How can a small helical protein grip a site that mixes polar loops with greasy patches? Polar groups give up water when they are buried and need new partners in return, while nonpolar surfaces call for side chains of matching shape. The target here is a bacterial gluconokinase, and the binder is a 67-residue miniprotein. All structures and binding effects that follow come from computation, and none has been measured.

Target sequence: MPAAPDPKAPLPVVVMGVSGSGKSTVAAQLAGRIGLPYIDGDDLHPQSNVDKMHAGTPLDDEDRWPWLDRVAATLNERSAGQGGVILACSALKRAYRDRLRTGTGGNVRFAFLDVDMDEIERRLKRRVHHFMPAHLLQSQFDTLERPGPDETDVLTVPAHGPAEDLVADLARRLGR

Starting binder sequence: MTEEEAKRIGNVIFEIMKKHEKEFTDDEREVAIYILFSGTPEELKALFDGFYEEFPDDEIFKEYFKQ

This is the structural model for those sequences.
């Protein structure tokens, strides 16, 4: 069993979930509240992935493994050097989460922002001008493998309501 | 859709996002970035059409439709 929580112990947390669930907002606000750096995992893609994006070619899982390895390396570096990090990464498949677990030697927590498609659609449609069709989300929800009961390193957060409330709940559950 | 068409559509989406950065919420940017990296051709086209509906007079679209 790990030692009892220490408020100053490294705290590498991945905020995960489908796009549009508020990952970036929640991760940035959580990082600010607890005094850790925030990193957007999409900034860590190798150049070959960026090149595929510019070519209009969707990534496959072979493209994601080197990216996820960079995410894990970043979690390790920031935990050792800066006392922790809050990182936004969709991590939709169990295999992606397992890659991160292996790469960090298990020194990682996940915060899953659990929101259904209807709620995300409502968030996208609140603008004066609507440009995000409702069906844009379907492939993410088809891809999502919700954390199972054996994934005990995941904090599931019902992600309805203001980001400030979600952030306060997460900070409390992380012992802050 | 062809590979070349997907490339042209993706480039427009990327350029619109960059030009109009302040007009997108964080949630909208997350969805658009996901579609650019991982979206199906149908999702990519749907995003393009939505951006065109929002910014129909933008020079980026005018250039796209000249070709």
């Amino acid at each position: 069993m790990p030692a009892a929580p220490d408020p100053k112990a490294p705290l590498p947390v991945v905020v995960m979930g489908v796009s549009g669930s508020g990952k970036s907002t929640v991760a940035a606000q959580l990082a600010g509240r607890i005094g850790l750096p925030y990193i957007d995992g999409d900034d860590l893609h190798p150049q070959s992935n960026v090149d595929k994006m510019h070519a209009g070619t969707p990534l496959d899982d072979e493209d994601r493994w080197p990216w996820l390895d960079r995410v894990a390396a970043t979690l390790n570096e920031r935990s050792a050097g800066q006392g922790g990090v809050i990182l936004a990464c969709s991590a939709l498949k169990r295999a992606y989460r397992d890659r991160l677990r292996t790469g960090t030697g298990g020194n990682v927590r996940f915060a899953f922002l659990d929101v259904d498609m209807d709620e995300i659609e409502r968030r996208l449609k609140r603008r004066v001008h609507h440009f995000m069709p409702a069906h844009l989300l379907q492939s993410q929800f088809d891809t999502l493998e919700r954390p199972g009961p054996d994934e005990t390193d995941v904090l599931t957060v019902p992600a309805h309501g203001p980001a400030e409330d979600l952030v306060a709940d997460l900070a409390r559950r992380l012992g802050r | 859709m062809t590979e070349e068409e997907a490339k042209r559509i993706g480039n427009v989406i990327f350029e619109i996002m960059k030009k109009h950065e302040k007009e997108f919420t964080d949630d909208e940017r997350e969805v658009a970035i996901y579609i650019l990296f991982s979206g199906t051709p149908e999702e990519l086209k749907a995003l393009f059409d939505g951006f065109y509906e929002e910014f129909p007079d933008d020079e980026i679209f005018k250039e796209y439709f000249k070709q």

In the starting model, the binder's second helix runs through the site, reaching both the target's loop around Ser19 and its surface around Met53. The first and third helices add contacts on the flanks. Every substitution is made in the binder, and each variant is compared with the reference, the best design up to that point.

## Positions 43 and 54

Problem: What happens when glutamate 43 to histidine is combined with glutamate 54 to alanine, both in the third helix?

Solution: Predicted affinity is lower, so the starting design remains the reference. His43 still rests against the target's Leu136 but lacks the hydrogen bond that glutamate makes to Ser139. Ala54 keeps touching the target's His129 and no longer reaches Phe131. Either loss could be responsible.

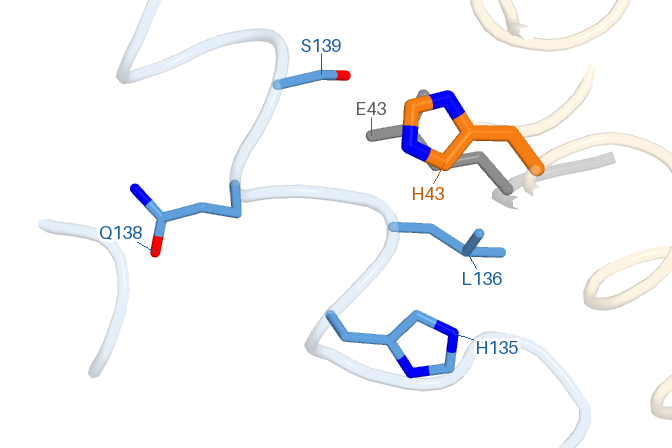
Glutamate 43 to histidine near the target's Leu136 and Ser139, with the old side chain in gray, the new one in orange and target residues in blue. Here and below, any dashes link polar atoms that lie close in one sampled model; the text goes by what most predictions agree on, which may be fewer bonds.

## Position 7

Problem: How does the binder respond to lysine 7 to alanine, in the first helix?

Solution: The variant comes out ahead in the prediction and becomes the reference. Lysine and alanine both lie against the target's Ala55, so the contacts do not explain the gain. Perhaps a methyl group serves this small nonpolar partner without the cost of confining a long, charged chain.

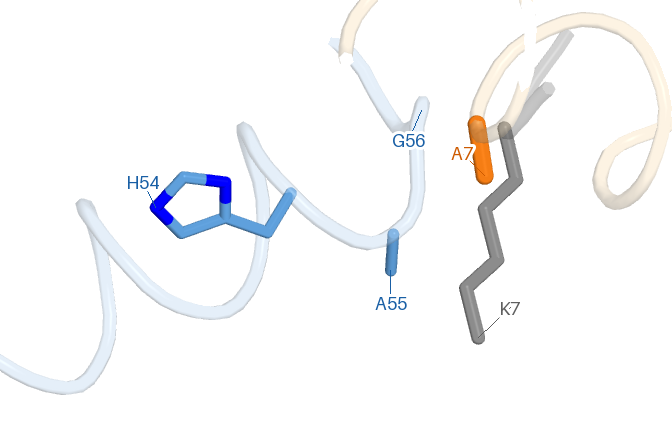
Lysine 7 to alanine beside the target's His54, Ala55 and Gly56.

## Positions 23 and 31

Problem: What follows from glutamate 23 to tyrosine, in the first helix, together with valine 31 to isoleucine, in the second?

Solution: Predicted affinity is higher, and both substitutions are carried forward. In the reference, Glu23 offers only a backbone hydrogen bond to the target's His129. Tyr23 instead hydrogen bonds to the target's Arg127 and lies against Arg127 and Phe131, natural neighbors for an aromatic ring. Ile31 retains valine's contacts with the target's Ser19, Met132 and Leu137, and with its extra carbon also reaches Gly20 and Leu124. Both plausibly fill space better, but their shares of the gain cannot be separated.

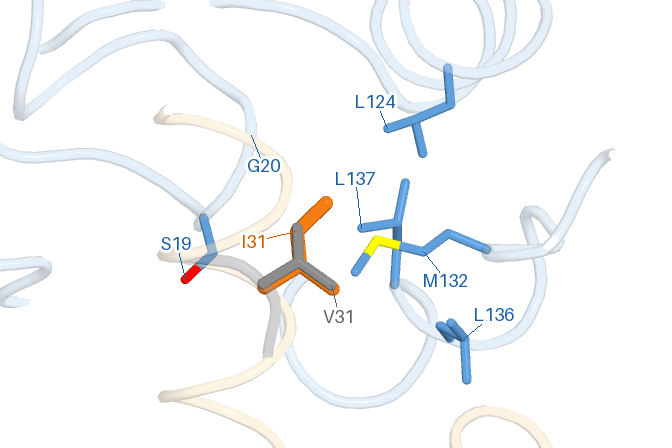
Valine 31 to isoleucine among the target's Ser19, Gly20, Leu124, Met132 and Leu137.

## Positions 36 and 37

Problem: How do leucine 36 to isoleucine and phenylalanine 37 to aspartate, neighbors in the second helix, affect the design?

Solution: The pair falls far behind in the prediction and is discarded. Ile36 trades the target's Met53 for Gly56. Asp37 keeps the backbone hydrogen bond to the target's Leu59 and still touches Met53 and Leu59, but loses the ring's contacts with His45 and Asn49. The binder's first helix also gives up contacts with the target's Ala55, Gly56 and Thr57, although new hydrogen bonds form elsewhere. A charge beside nonpolar residues may be costly, but aspartate cannot be blamed on this evidence alone.

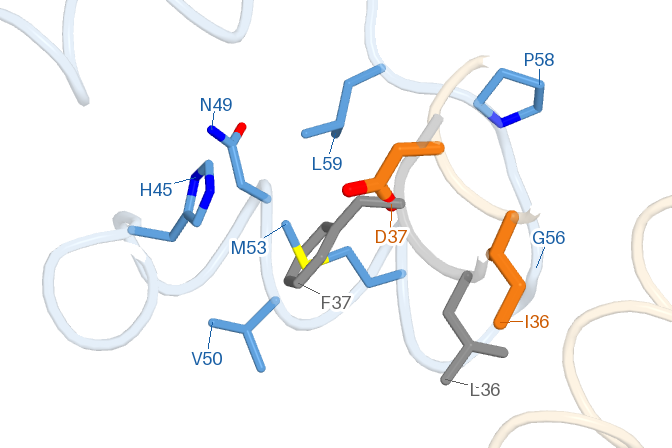
Leucine 36 to isoleucine and phenylalanine 37 to aspartate near the target's His45, Asn49, Met53 and Leu59.

## Position 36

Problem: What does leucine 36 to isoleucine do by itself?

Solution: Predicted affinity is much lower, and Leu36 stays. Leucine sits against the target's Met53, whereas isoleucine only grazes Met53 and Pro58. The binder's Glu3 and Ala6 again lose the target's Thr57 and Gly56. These side chains are isomers, so shape is the likely cause: isoleucine branches next to the backbone, which may spoil the local fit. This substitution could account for the preceding result without any help from aspartate.

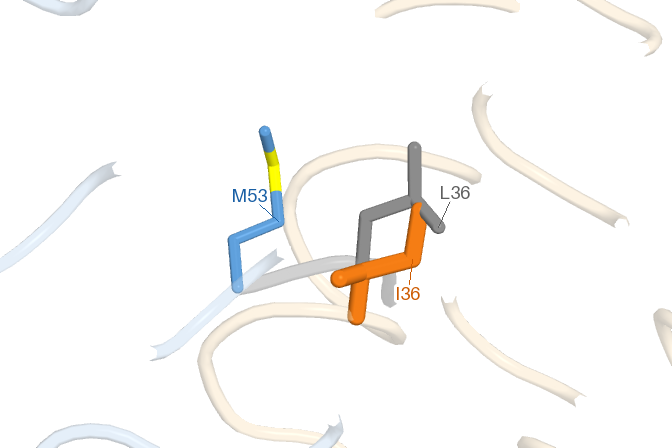
Leucine 36 to isoleucine beside the target's Met53.

## Positions 43 and 54 again

Problem: What is the effect of glutamate 43 to glutamine with glutamate 54 to tyrosine?

Solution: This variant trails the reference in the prediction and is set aside. Gln43 keeps contact with the target's Leu136 and a hydrogen bond to Ser139, but loses the bond to that serine's backbone. Tyr54 lies against the target's His129 and Phe131, without glutamate's hydrogen bond to His129. The binder's Tyr23 also loses its packing against the target's Arg127 and Phe131. The weakened polar network may matter, though neither substitution is isolated.

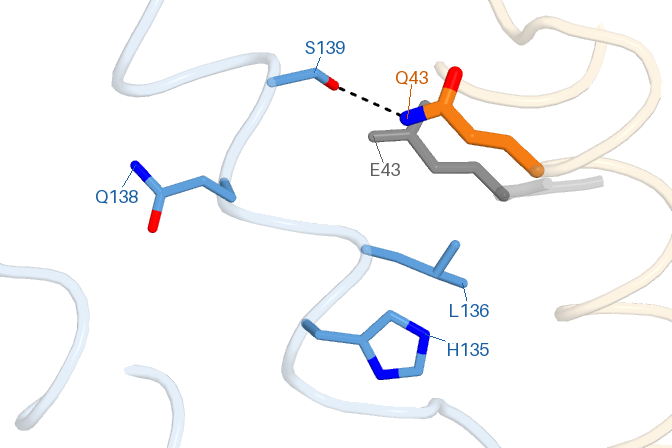
Glutamate 43 to glutamine near the target's Leu136 and Ser139.

## Positions 3 and 54

Problem: What comes of pairing glutamate 3 to lysine, in the first helix, with glutamate 54 to alanine?

Solution: Predicted affinity is about the same, and the reference stands. Lys3 gives up the hydrogen bond to the target's Thr57 and only brushes that region. Ala54 loses the bond to the target's His129 and hardly reaches Phe131. Unless opposing effects cancel, these contacts seem dispensable. That casts suspicion on histidine 43 in the first variant, although the reference has changed since then.

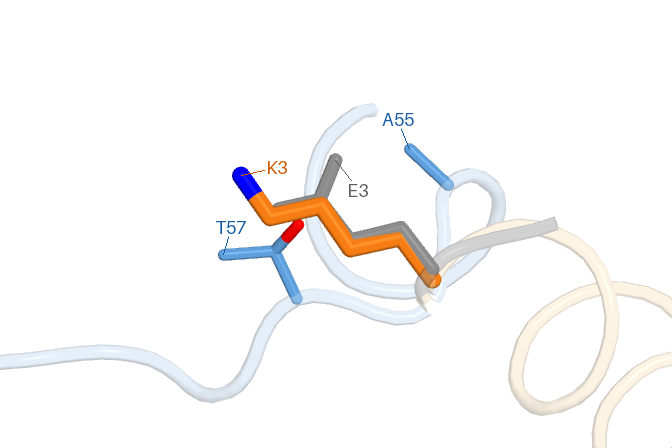
Glutamate 3 to lysine near the target's Ala55 and Thr57.

## Position 30

Problem: How does glutamate 30 to leucine, in the second helix, change matters?

Solution: The variant lands far behind in the prediction and is dropped. Glu30 forms a salt bridge with the target's Lys23 and hydrogen bonds to the backbone of Gly20 and to both the backbone and side chain of Ser24. Its own backbone bonds to the target's Ser19. Such a glycine-rich loop with a lysine is a classic home for a negative group, and leucine's side chain offers neither charge nor hydrogen bonding. The variant cannot be placed reliably on the target, so its contacts are unknown, but loss of this polar anchor is the likely explanation.

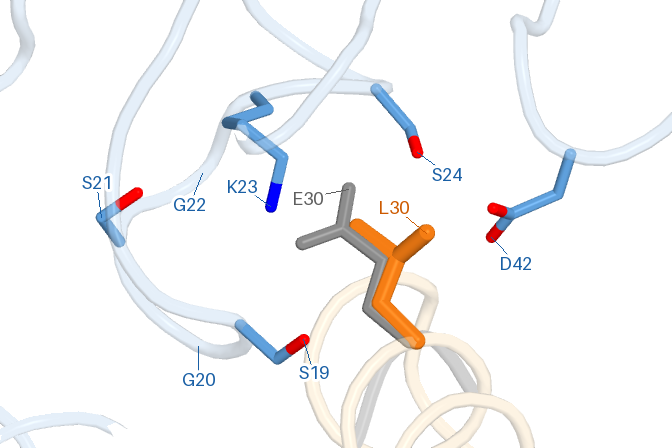
Glutamate 30 to leucine, with the variant overlaid on the earlier design's pose, near the target's Ser19, Gly20, Lys23 and Ser24.

## Positions 23 and 36

Problem: Where do tyrosine 23 to histidine and leucine 36 to phenylalanine leave the design?

Solution: They leave it with much lower predicted affinity, and neither is kept. His23 preserves the hydrogen bonds to the target's Arg127 and the contact with Phe131, but no longer packs against the arginine. Phe36 touches the target's His54 as well as Met53. These modest changes do not explain so large a drop. Together with the isoleucine result, it suggests that position 36 is particular about shape, though histidine may contribute.

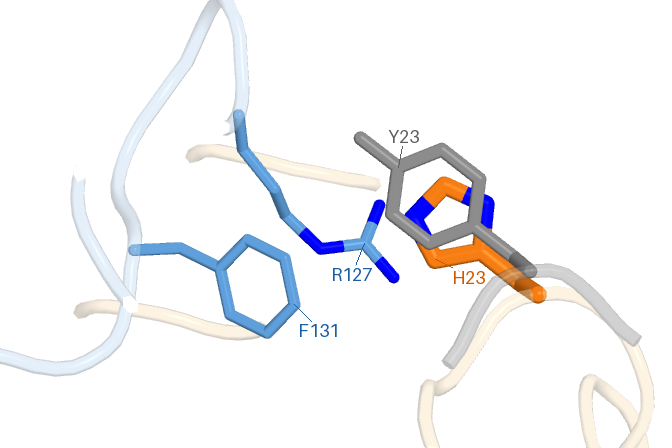
Tyrosine 23 to histidine beside the target's Arg127 and Phe131.

## Positions 6 and 10

Problem: What results from alanine 6 to valine plus glycine 10 to alanine, both in the first helix?

Solution: The prediction puts this variant ahead, making it the new reference. Val6 rests on the target's Gly56, as alanine does. Gly10 has no consistent partner, while Ala10 lightly touches the target's Met53, His54 and Gly56. The binder's Asn11 now hydrogen bonds to the target's His54, and its Leu44 meets Gly56, while the Glu3 bond to Thr57 and the Phe51 contact with Met132 disappear. Alanine favors a helix more than glycine does, so a steadier, better seated helix is plausible, but the credit belongs to the pair.

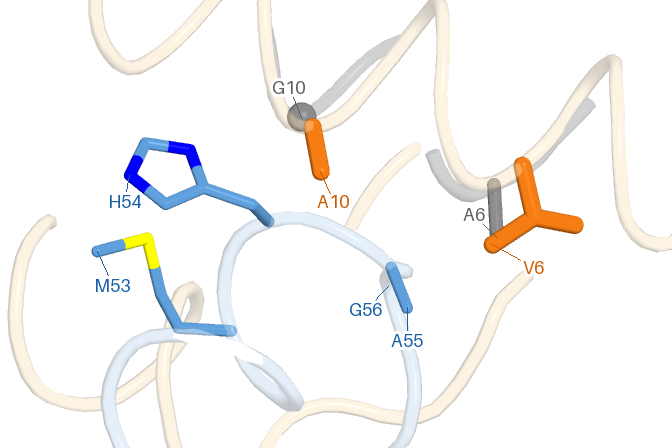
Alanine 6 to valine and glycine 10 to alanine facing the target's Met53, His54, Ala55 and Gly56.

## Positions 26 and 43

Problem: How does the design fare with aspartate 26 to glutamate, in the second helix, and glutamate 43 to lysine?

Solution: Predicted affinity is lower, leaving the reference in place. Asp26 hydrogen bonds to the target's Thr25, whereas the longer Glu26 merely skims Ser24 and Thr25. Lys43 stays against the target's Leu136 but loses the bond to Ser139. Each variant that replaces Glu43 has fallen behind, hinting that a carboxylate suits this spot, yet each also carries another substitution.

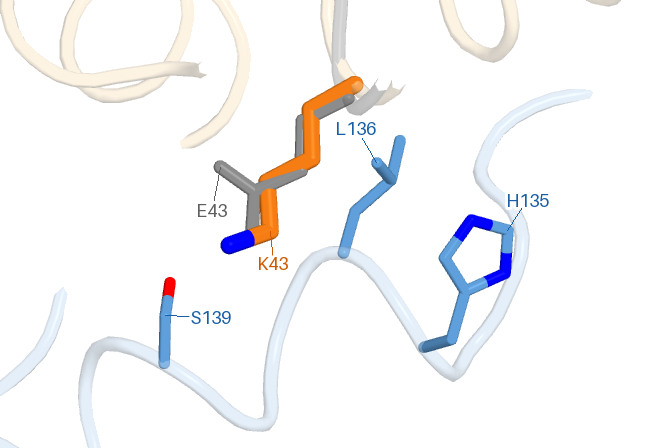
Glutamate 43 to lysine near the target's His135, Leu136 and Ser139.

## Positions 28 and 30

Problem: What happens with glutamate 28 to glutamine and glutamate 30 to aspartate, both in the second helix?

Solution: The prediction is roughly level with the reference, and the pair is not adopted. Gln28 keeps touching the target's Phe131 and Met132 but loses Arg127, salt bridge included. The shorter Asp30 no longer bonds to the target's backbone at Gly20 and Ser24, yet retains the Lys23 salt bridge and hydrogen bonds to Ser19 and the Ser24 side chain. Set beside the leucine result, this suggests that a carboxylate at position 30 matters more than its exact reach. The Arg127 salt bridge appears less critical.

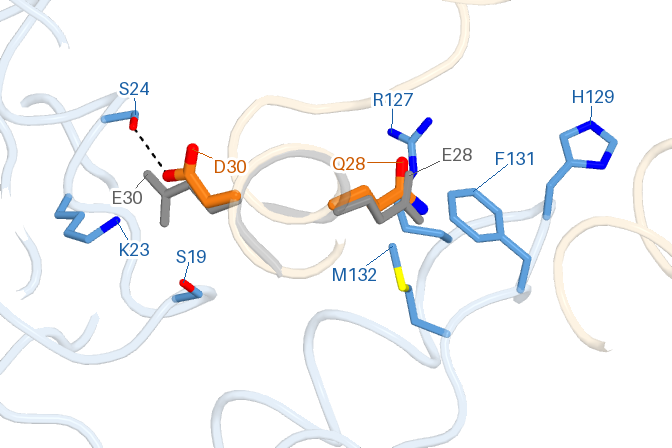
Glutamate 28 to glutamine and glutamate 30 to aspartate near the target's Ser19, Lys23, Ser24, Arg127, Phe131 and Met132.

## Position 33

Problem: What is the consequence of isoleucine 33 to valine, in the second helix?

Solution: Predicted affinity is essentially unchanged, and Ile33 is retained. Both side chains lie against the target's Asp42, so isoleucine's extra carbon apparently adds little beside this polar partner.

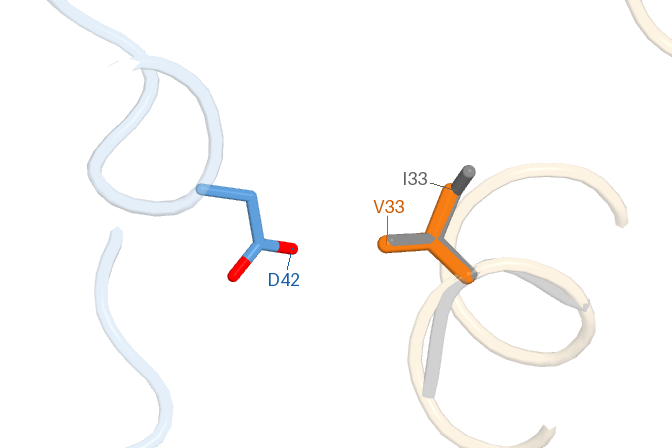
Isoleucine 33 to valine beside the target's Asp42.

## Positions 35 and 37

Problem: How do isoleucine 35 to methionine and phenylalanine 37 to threonine, both in the second helix, perform together?

Solution: They come out behind in the prediction and are not kept. Met35 touches the target's Leu136, just as isoleucine does. Thr37, like aspartate earlier, holds on to the target's Met53 and Leu59, backbone hydrogen bond included, but does not reach His45 or Asn49. The binder's Asn11 also loses its bonds to the target's His54. A small side chain probably underfills the space that the ring occupies, although methionine may share the blame.

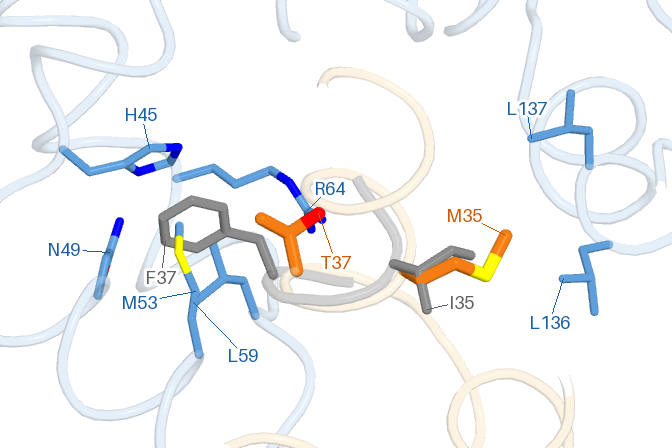
Isoleucine 35 to methionine and phenylalanine 37 to threonine near the target's His45, Asn49, Met53, Leu59 and Leu136.

## Positions 10 and 27

Problem: What does alanine 10 to valine do alongside aspartate 27 to asparagine, in the second helix?

Solution: Predicted affinity is lower, so the reference holds. Val10 presses more fully against the target's Met53 and His54, but the binder's Asn11 loses its bonds to His54 and its Phe14 loses Met53. Asn27 stays against the target's Gly20 without aspartate's hydrogen bond to the Gly22 backbone. Valine may crowd its neighbors, the loop may prefer a negative charge, or both.

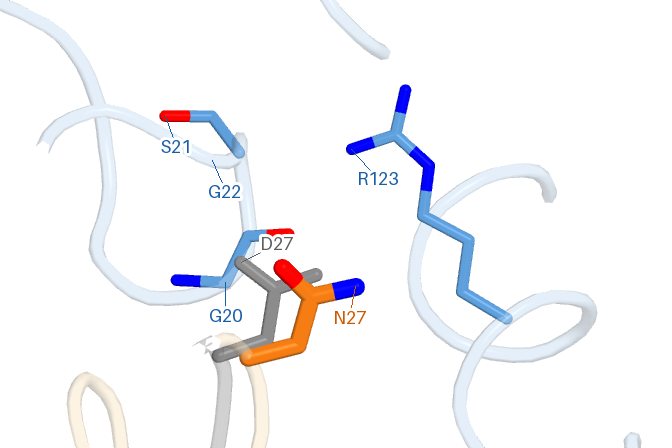
Aspartate 27 to asparagine beside the target's Gly20, Ser21 and Gly22.

## What this target wants

The best design overall carries alanine 6 to valine, lysine 7 to alanine, glycine 10 to alanine, glutamate 23 to tyrosine and valine 31 to isoleucine. It comes out far ahead of the starting design in the prediction, and its interface is modelled with confidence.

Final binder sequence: MTEEEVARIANVIFEIMKKHEKYFTDDEREIAIYILFSGTPEELKALFDGFYEEFPDDEIFKEYFKQ

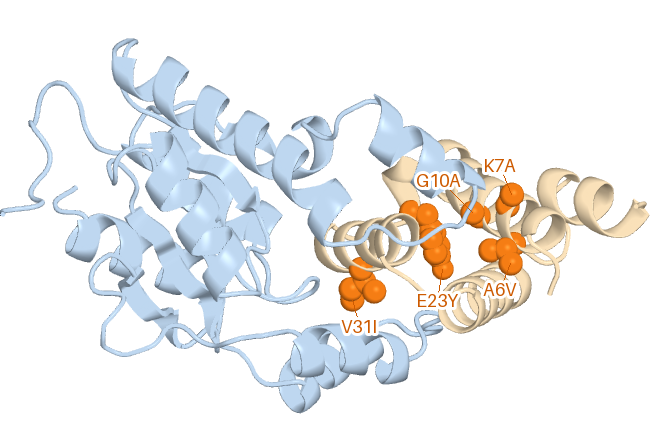
The final complex, with the target in pale blue, the binder in pale orange and the side chains that differ from the start as orange spheres.

The predictions favor a second helix that combines a polar anchor with closely fitted nonpolar side chains. The binder's position 30 wants a carboxylate facing the target's Lys23 and Ser24, and its position 36 wants leucine against Met53. With less certainty, because the substitutions come in pairs, the predictions favor Asp26 and Asp27 beside the target's glycine-rich loop, Ile31 reaching its Leu124, Met132 and Leu137, and the Phe37 ring among its His45, Asn49, Met53 and Leu59.

On the flanks, they favor compact nonpolar residues, Val6, Ala7 and Ala10, facing the target from Met53 to Gly56. They also lean toward Tyr23 against the target's Arg127 and Phe131, and Glu43 near its Ser139. Binder positions 3, 28, 33 and 54 appear more forgiving.

The changes most clearly to avoid, by these predictions, are a nonpolar leucine in place of the acid at 30 and isoleucine at 36. Phenylalanine at 36, small polar residues at 37 and valine at 10 also deserve caution.